Improving a minibinder against a Schlafen AlbA-2 domain protein

The target is a Schlafen AlbA-2 domain-containing protein from Cytophagales.

Target sequence, possibly a single domain: MLSAKKDSEYISLLIMQPEGETLDFKQNISNSEKIAKTLVAFANTSGGKIVIGVSDRKEIIGIDEHEEVFMIERASEKYCQPPVPIYFELYLHENYNYDTEMTEEKYILVVNVPKSSQKHFLLNKKGDLTSYIRIDDRSIPE

Starting binder sequence: SEKEVIRELKKEMKENAKDLKKAYRQSNSEKLKETLDKKLDVLEDFDANAETMTKEEAQAKYKEFMALN

Predicted complex (target, then binder):
Amino acid sequence: MLSAKKDSEYISLLIMQPEGETLDFKQNISNSEKIAKTLVAFANTSGGKIVIGVSDRKEIIGIDEHEEVFMIERASEKYCQPPVPIYFELYLHENYNYDTEMTEEKYILVVNVPKSSQKHFLLNKKGDLTSYIRIDDRSIPE
Amino acid sequence: SEKEVIRELKKEMKENAKDLKKAYRQSNSEKLKETLDKKLDVLEDFDANAETMTKEEAQAKYKEFMALN
């Protein structure tokens, strides 16, 4: 069970950065095979973070951590060969909505992918192995 | 429209999978986990082919998805 942290300064610093070699933003994870490409790419290159719960416009949308952790763990276990090591950090963002006069609580999941000493591959549904690396803000087959 | 039907079928499958994730979290049932994994396989294949899929193919995938236990 993850305990949420309140660290608005850290979250702001992450969100202010563009996507790059070590940073990717996702609103949510709906496809474990697709995100496994990025897990492999980060592990093979320089490591990185996937920040889940942030829109393309850098708006904090929030997520349910159990749903996203399930999808990420499935991505690593099912679609990465060998599985990509991951650790999670959960953050709580509170925002006062002046229109509704209510405090909105939004959770952000940070997926930490250390650089691996092993080479990782995407294992697709057909059984093919493809290596991925991170170049700029893209996860590219090698 | 055909594209609208495909989007609605995807939405319904996503909602079903979300409900199963919640049920799995509450129960830790290995059967639910296995069912969820199979449903996610179908949904991921659906998503990968959504742009080229016919309505009939999408409906067949939807039926496959909903029949999984």

Every structure and binding outcome here is predicted, not measured.

Changing the binder's asparagine 28 to glycine should make binding about the same. Neither residue keeps a steady contact with the target from this loop position, so there is probably little to lose. The starting binder remains the best design so far.

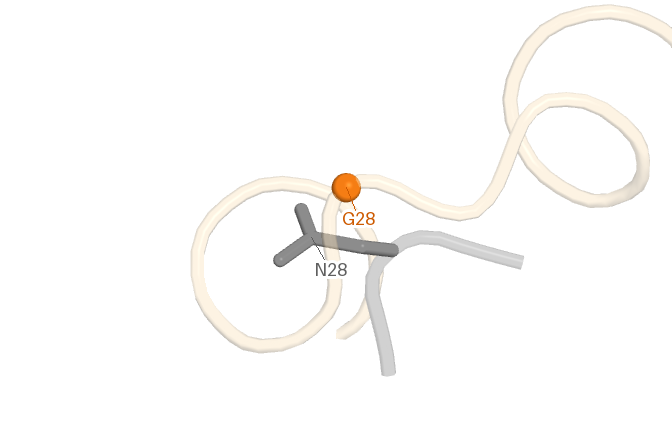
Asparagine 28 to glycine, with the old side chain gray and the new orange; target residues, blue in close-ups, are too distant to appear here. In every panel, a dashed line is a polar contact in that particular model; the discussion ignores those that don't recur across predictions.

In the leucine 36 to isoleucine variant, the binder's predicted hold on the target is essentially unchanged. Both side chains rest against target Phe70 from the binder's second helix, and either hydrophobic shape seems to serve. Leucine stays.

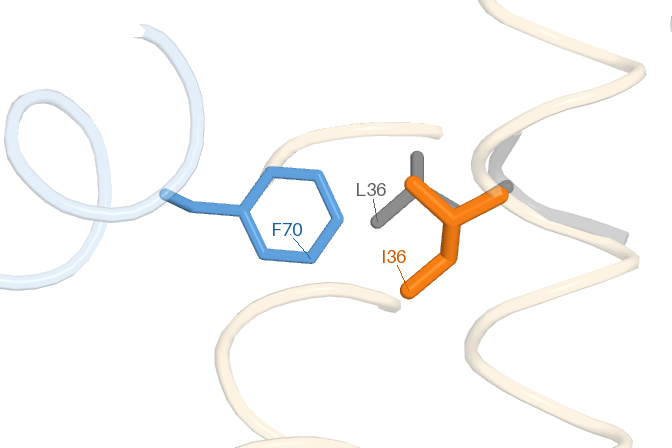
Leucine 36 to isoleucine, beside target Phe70.

With lysine 14 changed to arginine, the design is expected to prove an equivalent binder. From the first helix, lysine only grazes target Ser30, and arginine only grazes Ser30 and Asn28. The change is set aside.

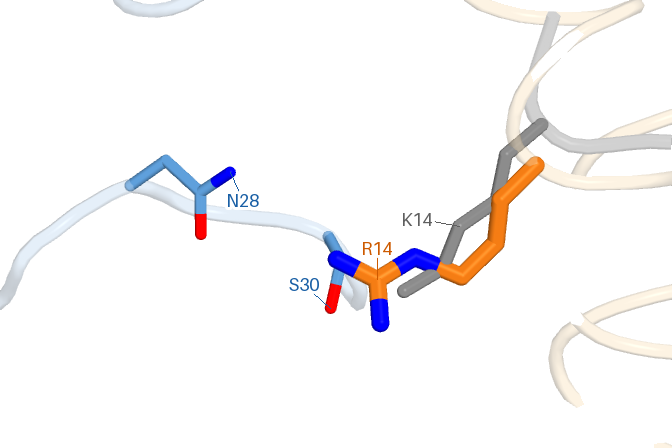
Lysine 14 to arginine, near target Asn28 and Ser30.

The glutamate 44 to lysine variant shows far poorer predicted binding. On the second helix, Glu44 forms salt bridges with target Arg74 and Lys125, hydrogen bonds to Tyr79 and the Ser32 backbone, and lies against Asn31. Lysine yields no reliable model of the complex, plausibly because it brings positive charge into an already positive site.

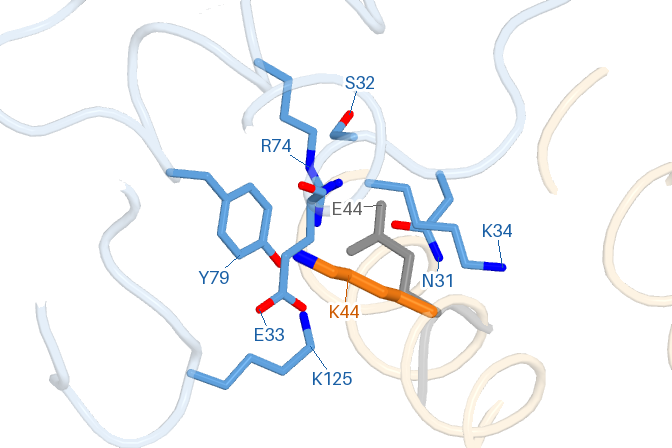
Glutamate 44 to lysine, overlaid on the earlier pose near target Ser32, Arg74 and Lys125.

Changing leucine 40 to aspartate should make binding much weaker. Leu40, also on the second helix, nestles against target Met71 and Arg74, while the variant cannot be placed with confidence. Burying a charge beside methionine probably costs more than the nearby arginine can repay.

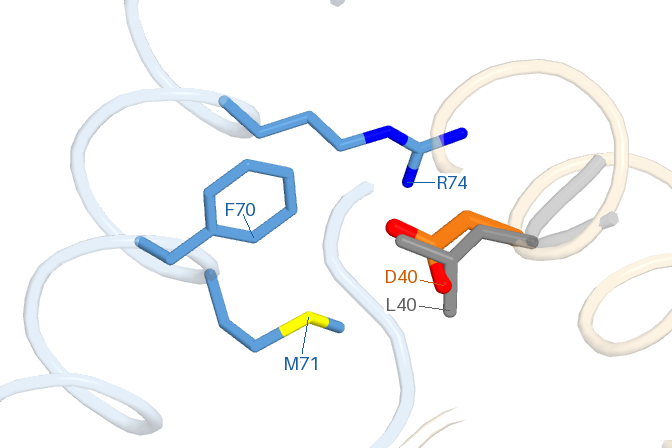
Leucine 40 to aspartate, overlaid on the earlier pose near target Phe70, Met71 and Arg74.

In the variant combining arginine 25 to threonine, leucine 36 to valine and leucine 40 to aspartate, the predicted hold is far weaker. Binder Arg25, on the first helix, originally touches target His66, and the leucines cover target Phe70, Met71 and Arg74. No dependable pose emerges. The aspartate alone is enough for that, so this trial says little about the other changes.

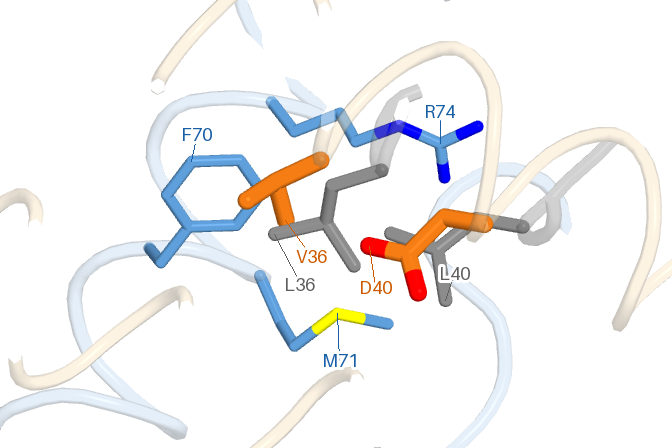
Leucine 40 to aspartate and leucine 36 to valine, with target Phe70, Met71 and Arg74.

With lysine 18 to arginine, leucine 36 to valine and glutamate 44 to glutamine installed, the design is expected to prove an inferior binder. On the first helix, Arg18 turns a glancing contact with target Glu67 into a salt bridge, while binder Val36 still meets target Phe70. Binder Gln44 touches target Asn31 and hydrogen bonds to Arg74, but lacks glutamate's salt bridges and its bonds to Ser32 and Tyr79. The lost charge is a likely cause, though this trial does not isolate it.

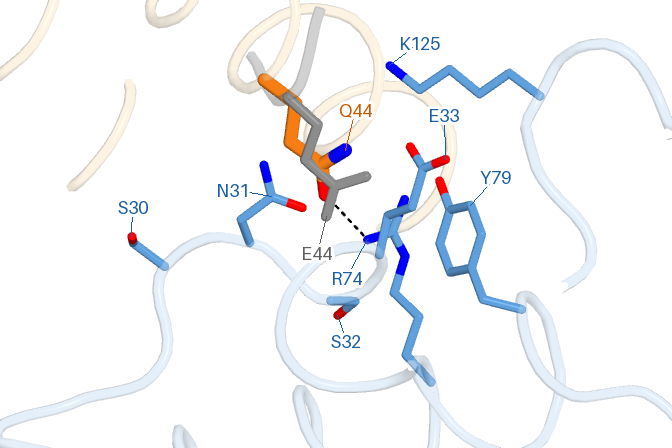
Glutamate 44 to glutamine, among target Asn31, Ser32, Arg74, Tyr79 and Lys125.

The leucine 40 to valine variant shows better predicted binding. Valine keeps the contacts with target Met71 and Arg74, and its smaller size may let the helices settle differently. Binder Lys21 moves from target Met71 to Phe70, binder Lys33 gains a salt bridge with target Glu77, and binder Glu44 lets go of target Tyr79 and Lys125. This becomes the best design so far, and Val40 is carried forward.

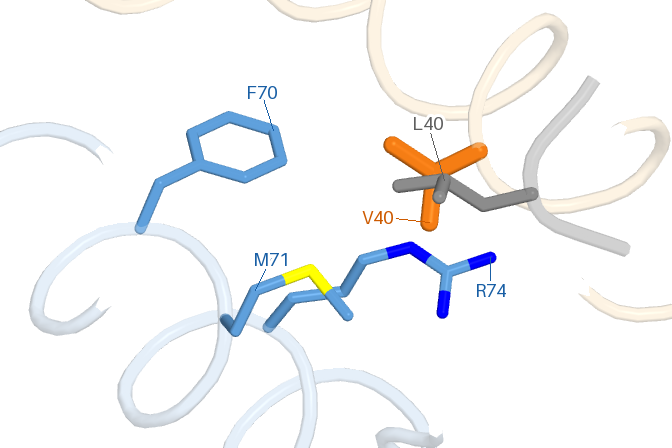
Leucine 40 to valine, beside target Phe70, Met71 and Arg74.

Adding lysine 33 to glutamine, aspartate 41 to proline and glutamate 44 to arginine should make binding much weaker. All three original residues form salt bridges from the second helix: Lys33 with target Glu77, Asp41 with target Arg74 and Lys78, and Glu44 with target Arg74. The variant has no trustworthy pose. Lost charge pairs, repulsion and a helix disrupted by proline could each contribute.

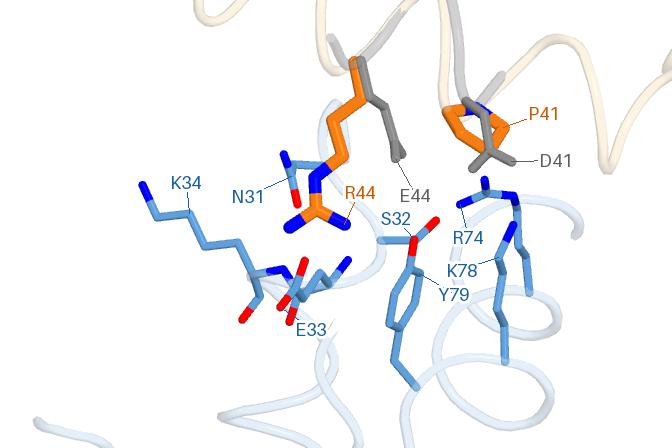
Glutamate 44 to arginine and aspartate 41 to proline, overlaid on the earlier pose near target Ser32, Arg74 and Lys78.

In the aspartate 41 to glutamine variant, the predicted hold is far weaker. Aspartate pairs with target Arg74 and Lys78, and with the longer, neutral amide the binder finds no convincing position. Polarity alone seems insufficient opposite these positive residues.

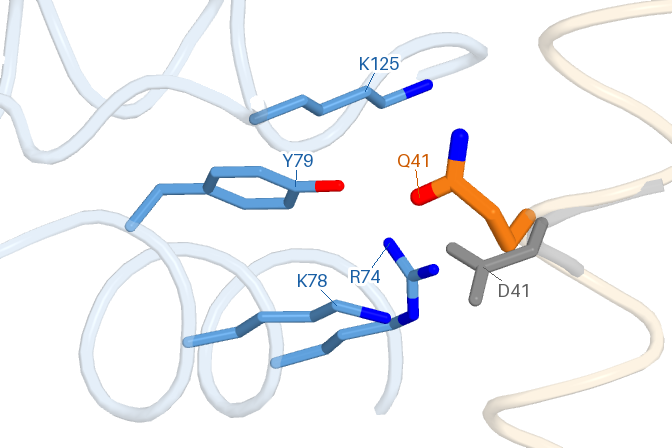
Aspartate 41 to glutamine, overlaid on the earlier pose near target Arg74, Lys78, Tyr79 and Lys125.

With leucine 36 to methionine, aspartate 37 to glutamate and glutamate 44 to lysine installed, the design is expected to prove a greatly inferior binder. Beforehand, Leu36 touches target Phe70, Asp37 pairs with target Arg74 and Lys78, and Glu44 pairs with target Arg74. Afterward, the complex cannot be modelled reliably. Lys44 has that effect by itself in the starting binder, so the two milder changes cannot be judged.

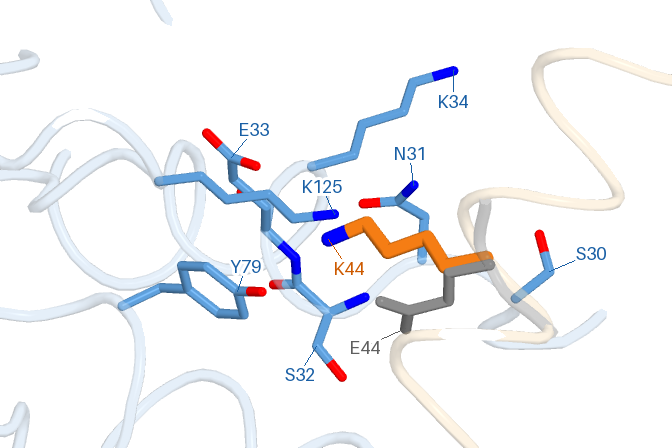
Glutamate 44 to lysine, overlaid on the earlier pose near target Asn31, Ser32, Lys34 and Lys125.

The arginine 25 to isoleucine variant shows poorer predicted binding. Both residues lean on target His66, so the contacts do not explain the difference. A long, positive side chain may simply suit the neighborhood of target Glu65.

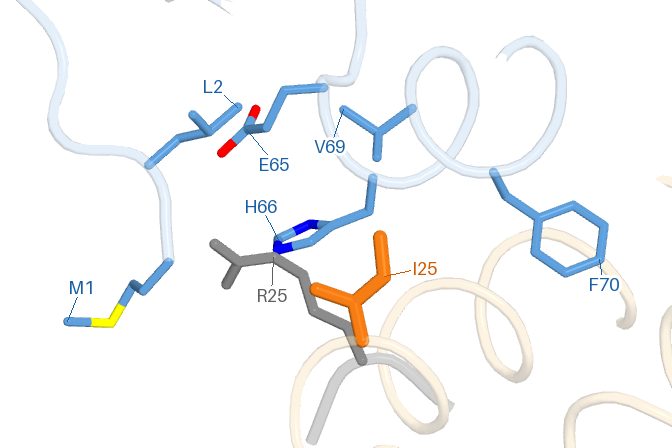
Arginine 25 to isoleucine, with target Glu65, His66, Val69 and Phe70.

Changing valine 40 to tyrosine should make binding much weaker. Tyrosine keeps valine's contact with target Met71 but trades Arg74 for Phe70. New links from binder Arg25 to target Asp64 and from binder Glu44 to target Tyr79 do not compensate. Taken with leucine and aspartate, this suggests a site suited to a compact, nonpolar residue.

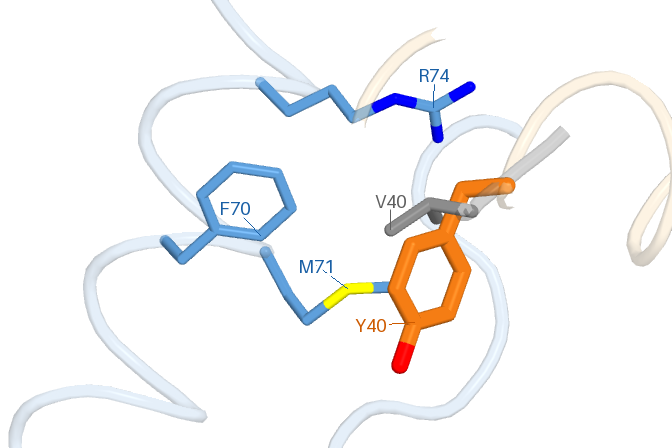
Valine 40 to tyrosine, beside target Phe70, Met71 and Arg74.

In the variant combining lysine 14 to arginine, leucine 43 to phenylalanine and aspartate 47 to asparagine, the predicted hold is stronger. None of the old residues has a steady target contact in the Val40 design. Arg14 now brushes target Glu67, while Phe43 and Asn47, on the binder's second helix, make no lasting contact. The contacts leave the gain unexplained, and no single change can take credit. All three join the best design so far.

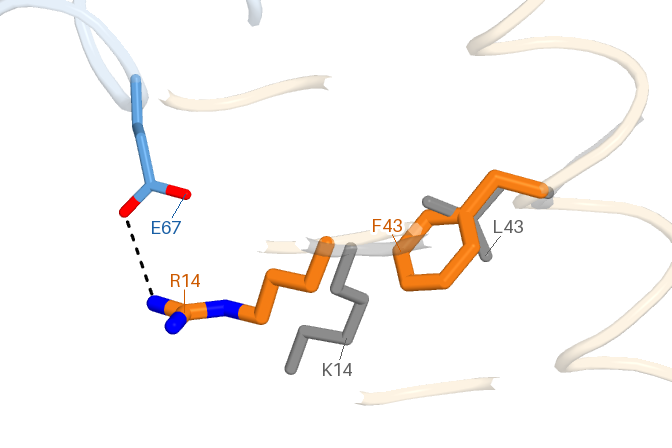
Lysine 14 to arginine and leucine 43 to phenylalanine, with target Glu67.

With lysine 21 changed to arginine, the design is expected to prove a far inferior binder. From the first helix, Lys21 lies across target His66, Glu67 and Phe70. Arginine adds a salt bridge with Glu67 but leaves His66. Binder Lys18 also loses target Asp64, and binder Asp37 loses its backbone hydrogen bond to target Arg74. The broader tip may disturb the fit by more than the new charge pair is worth.

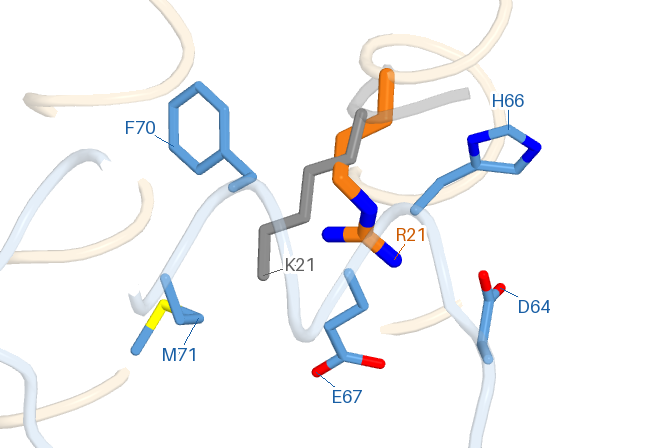
Lysine 21 to arginine, among target Asp64, His66, Glu67 and Phe70.

The glutamate 44 to aspartate variant shows much poorer predicted binding. Glutamate engages target Asn31, the Ser32 backbone and Arg74, whereas aspartate, one carbon shorter, only skims the site. The backbone hydrogen bond from binder Asp37 to target Arg74 also disappears. Since the charge is the same, reach appears to matter too.

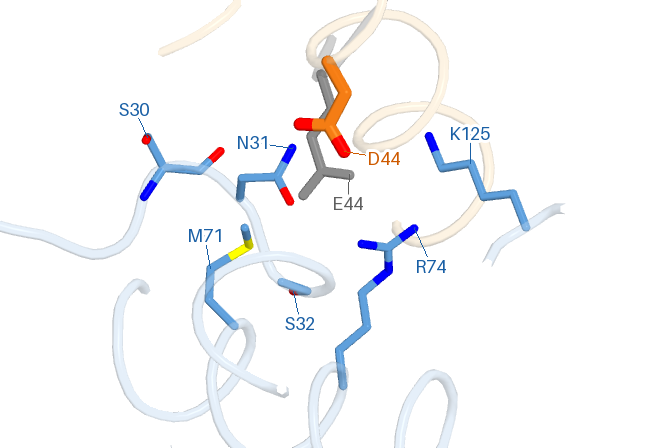
Glutamate 44 to aspartate, near target Asn31, Ser32, Arg74 and Lys125.

Changing glutamate 44 to leucine should make binding far weaker. Leucine gives up the salt bridge and hydrogen bond, settling against target Ile29, Ser32 and Met71 as the binder shifts. Binder Phe43 and Ala48 reach target Met71 and Ser30, respectively, but the first helix loses contacts with target Asp64, His66 and Glu67. The new packing seems a poor substitute for a polar anchor.

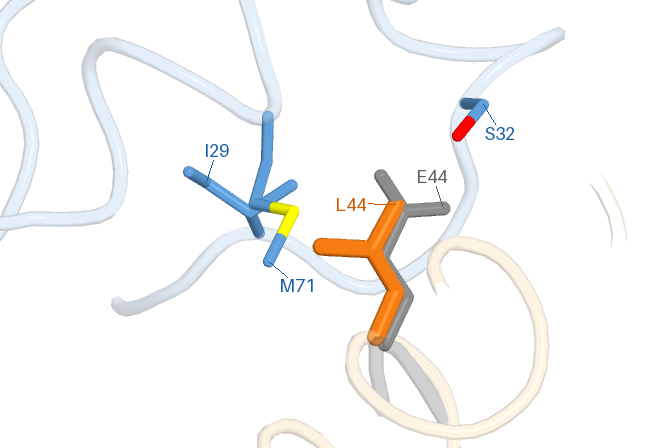
Glutamate 44 to leucine, with the earlier binder overlaid on the new pose near target Ile29, Ser32 and Met71.

In the lysine 21 to methionine variant, the predicted hold is stronger. Methionine preserves the contacts with target His66, Glu67 and Phe70. Binder Arg14 now rests against target Glu67, and binder Arg25 gains contact with target Glu65 and a hydrogen bond to His66. Given the arginine result, this position seems to favor a slender, flexible chain, ideally uncharged beside the phenylalanine ring. The change is kept.

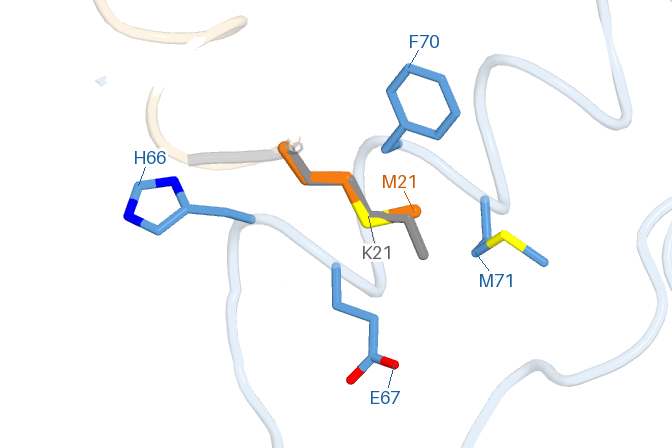
Lysine 21 to methionine, among target His66, Glu67, Phe70 and Met71.

The best design overall carries lysine 14 to arginine, lysine 21 to methionine, leucine 40 to valine, leucine 43 to phenylalanine and aspartate 47 to asparagine. It is predicted to bind far better than the starting binder, with a confidently modelled interface.

Final sequence: SEKEVIRELKKEMRENAKDLMKAYRQSNSEKLKETLDKKVDVFEDFNANAETMTKEEAQAKYKEFMALN

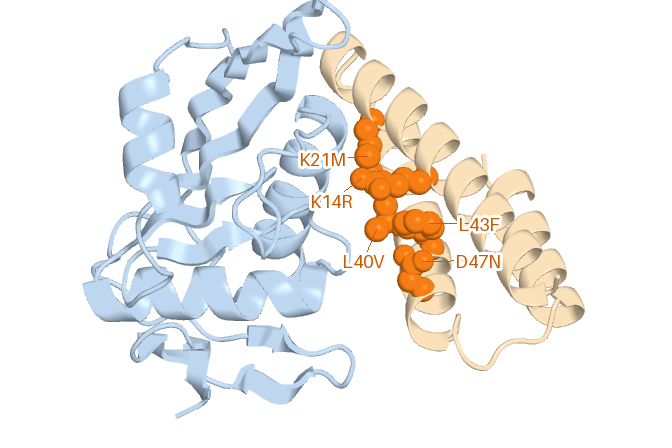
The final complex, with the target pale blue, the binder pale orange and side chains that differ from the start as orange spheres.

The predictions favor a binder whose second helix presents Asp37, Asp41 and Glu44 to the positive patch around target Arg74 and Lys78. Binder position 44 appears to need both the charge and the length of glutamate, and position 41 strongly prefers aspartate to glutamine. The case for Asp37 rests on its contacts, since it is never changed alone.

Beside these acids, the predictions favor modest hydrophobic side chains over target Phe70 and Met71: valine at binder position 40, methionine at 21, and leucine or isoleucine at 36, with binder Tyr24 also touching the target ring. Arginine is preferred to isoleucine at binder position 25, next to target Glu65 and His66. The changes to avoid are reversing, removing or shortening the acid at 44, neutralizing 41, placing aspartate or a bulky ring at 40, and putting arginine at 21, even though it adds a salt bridge.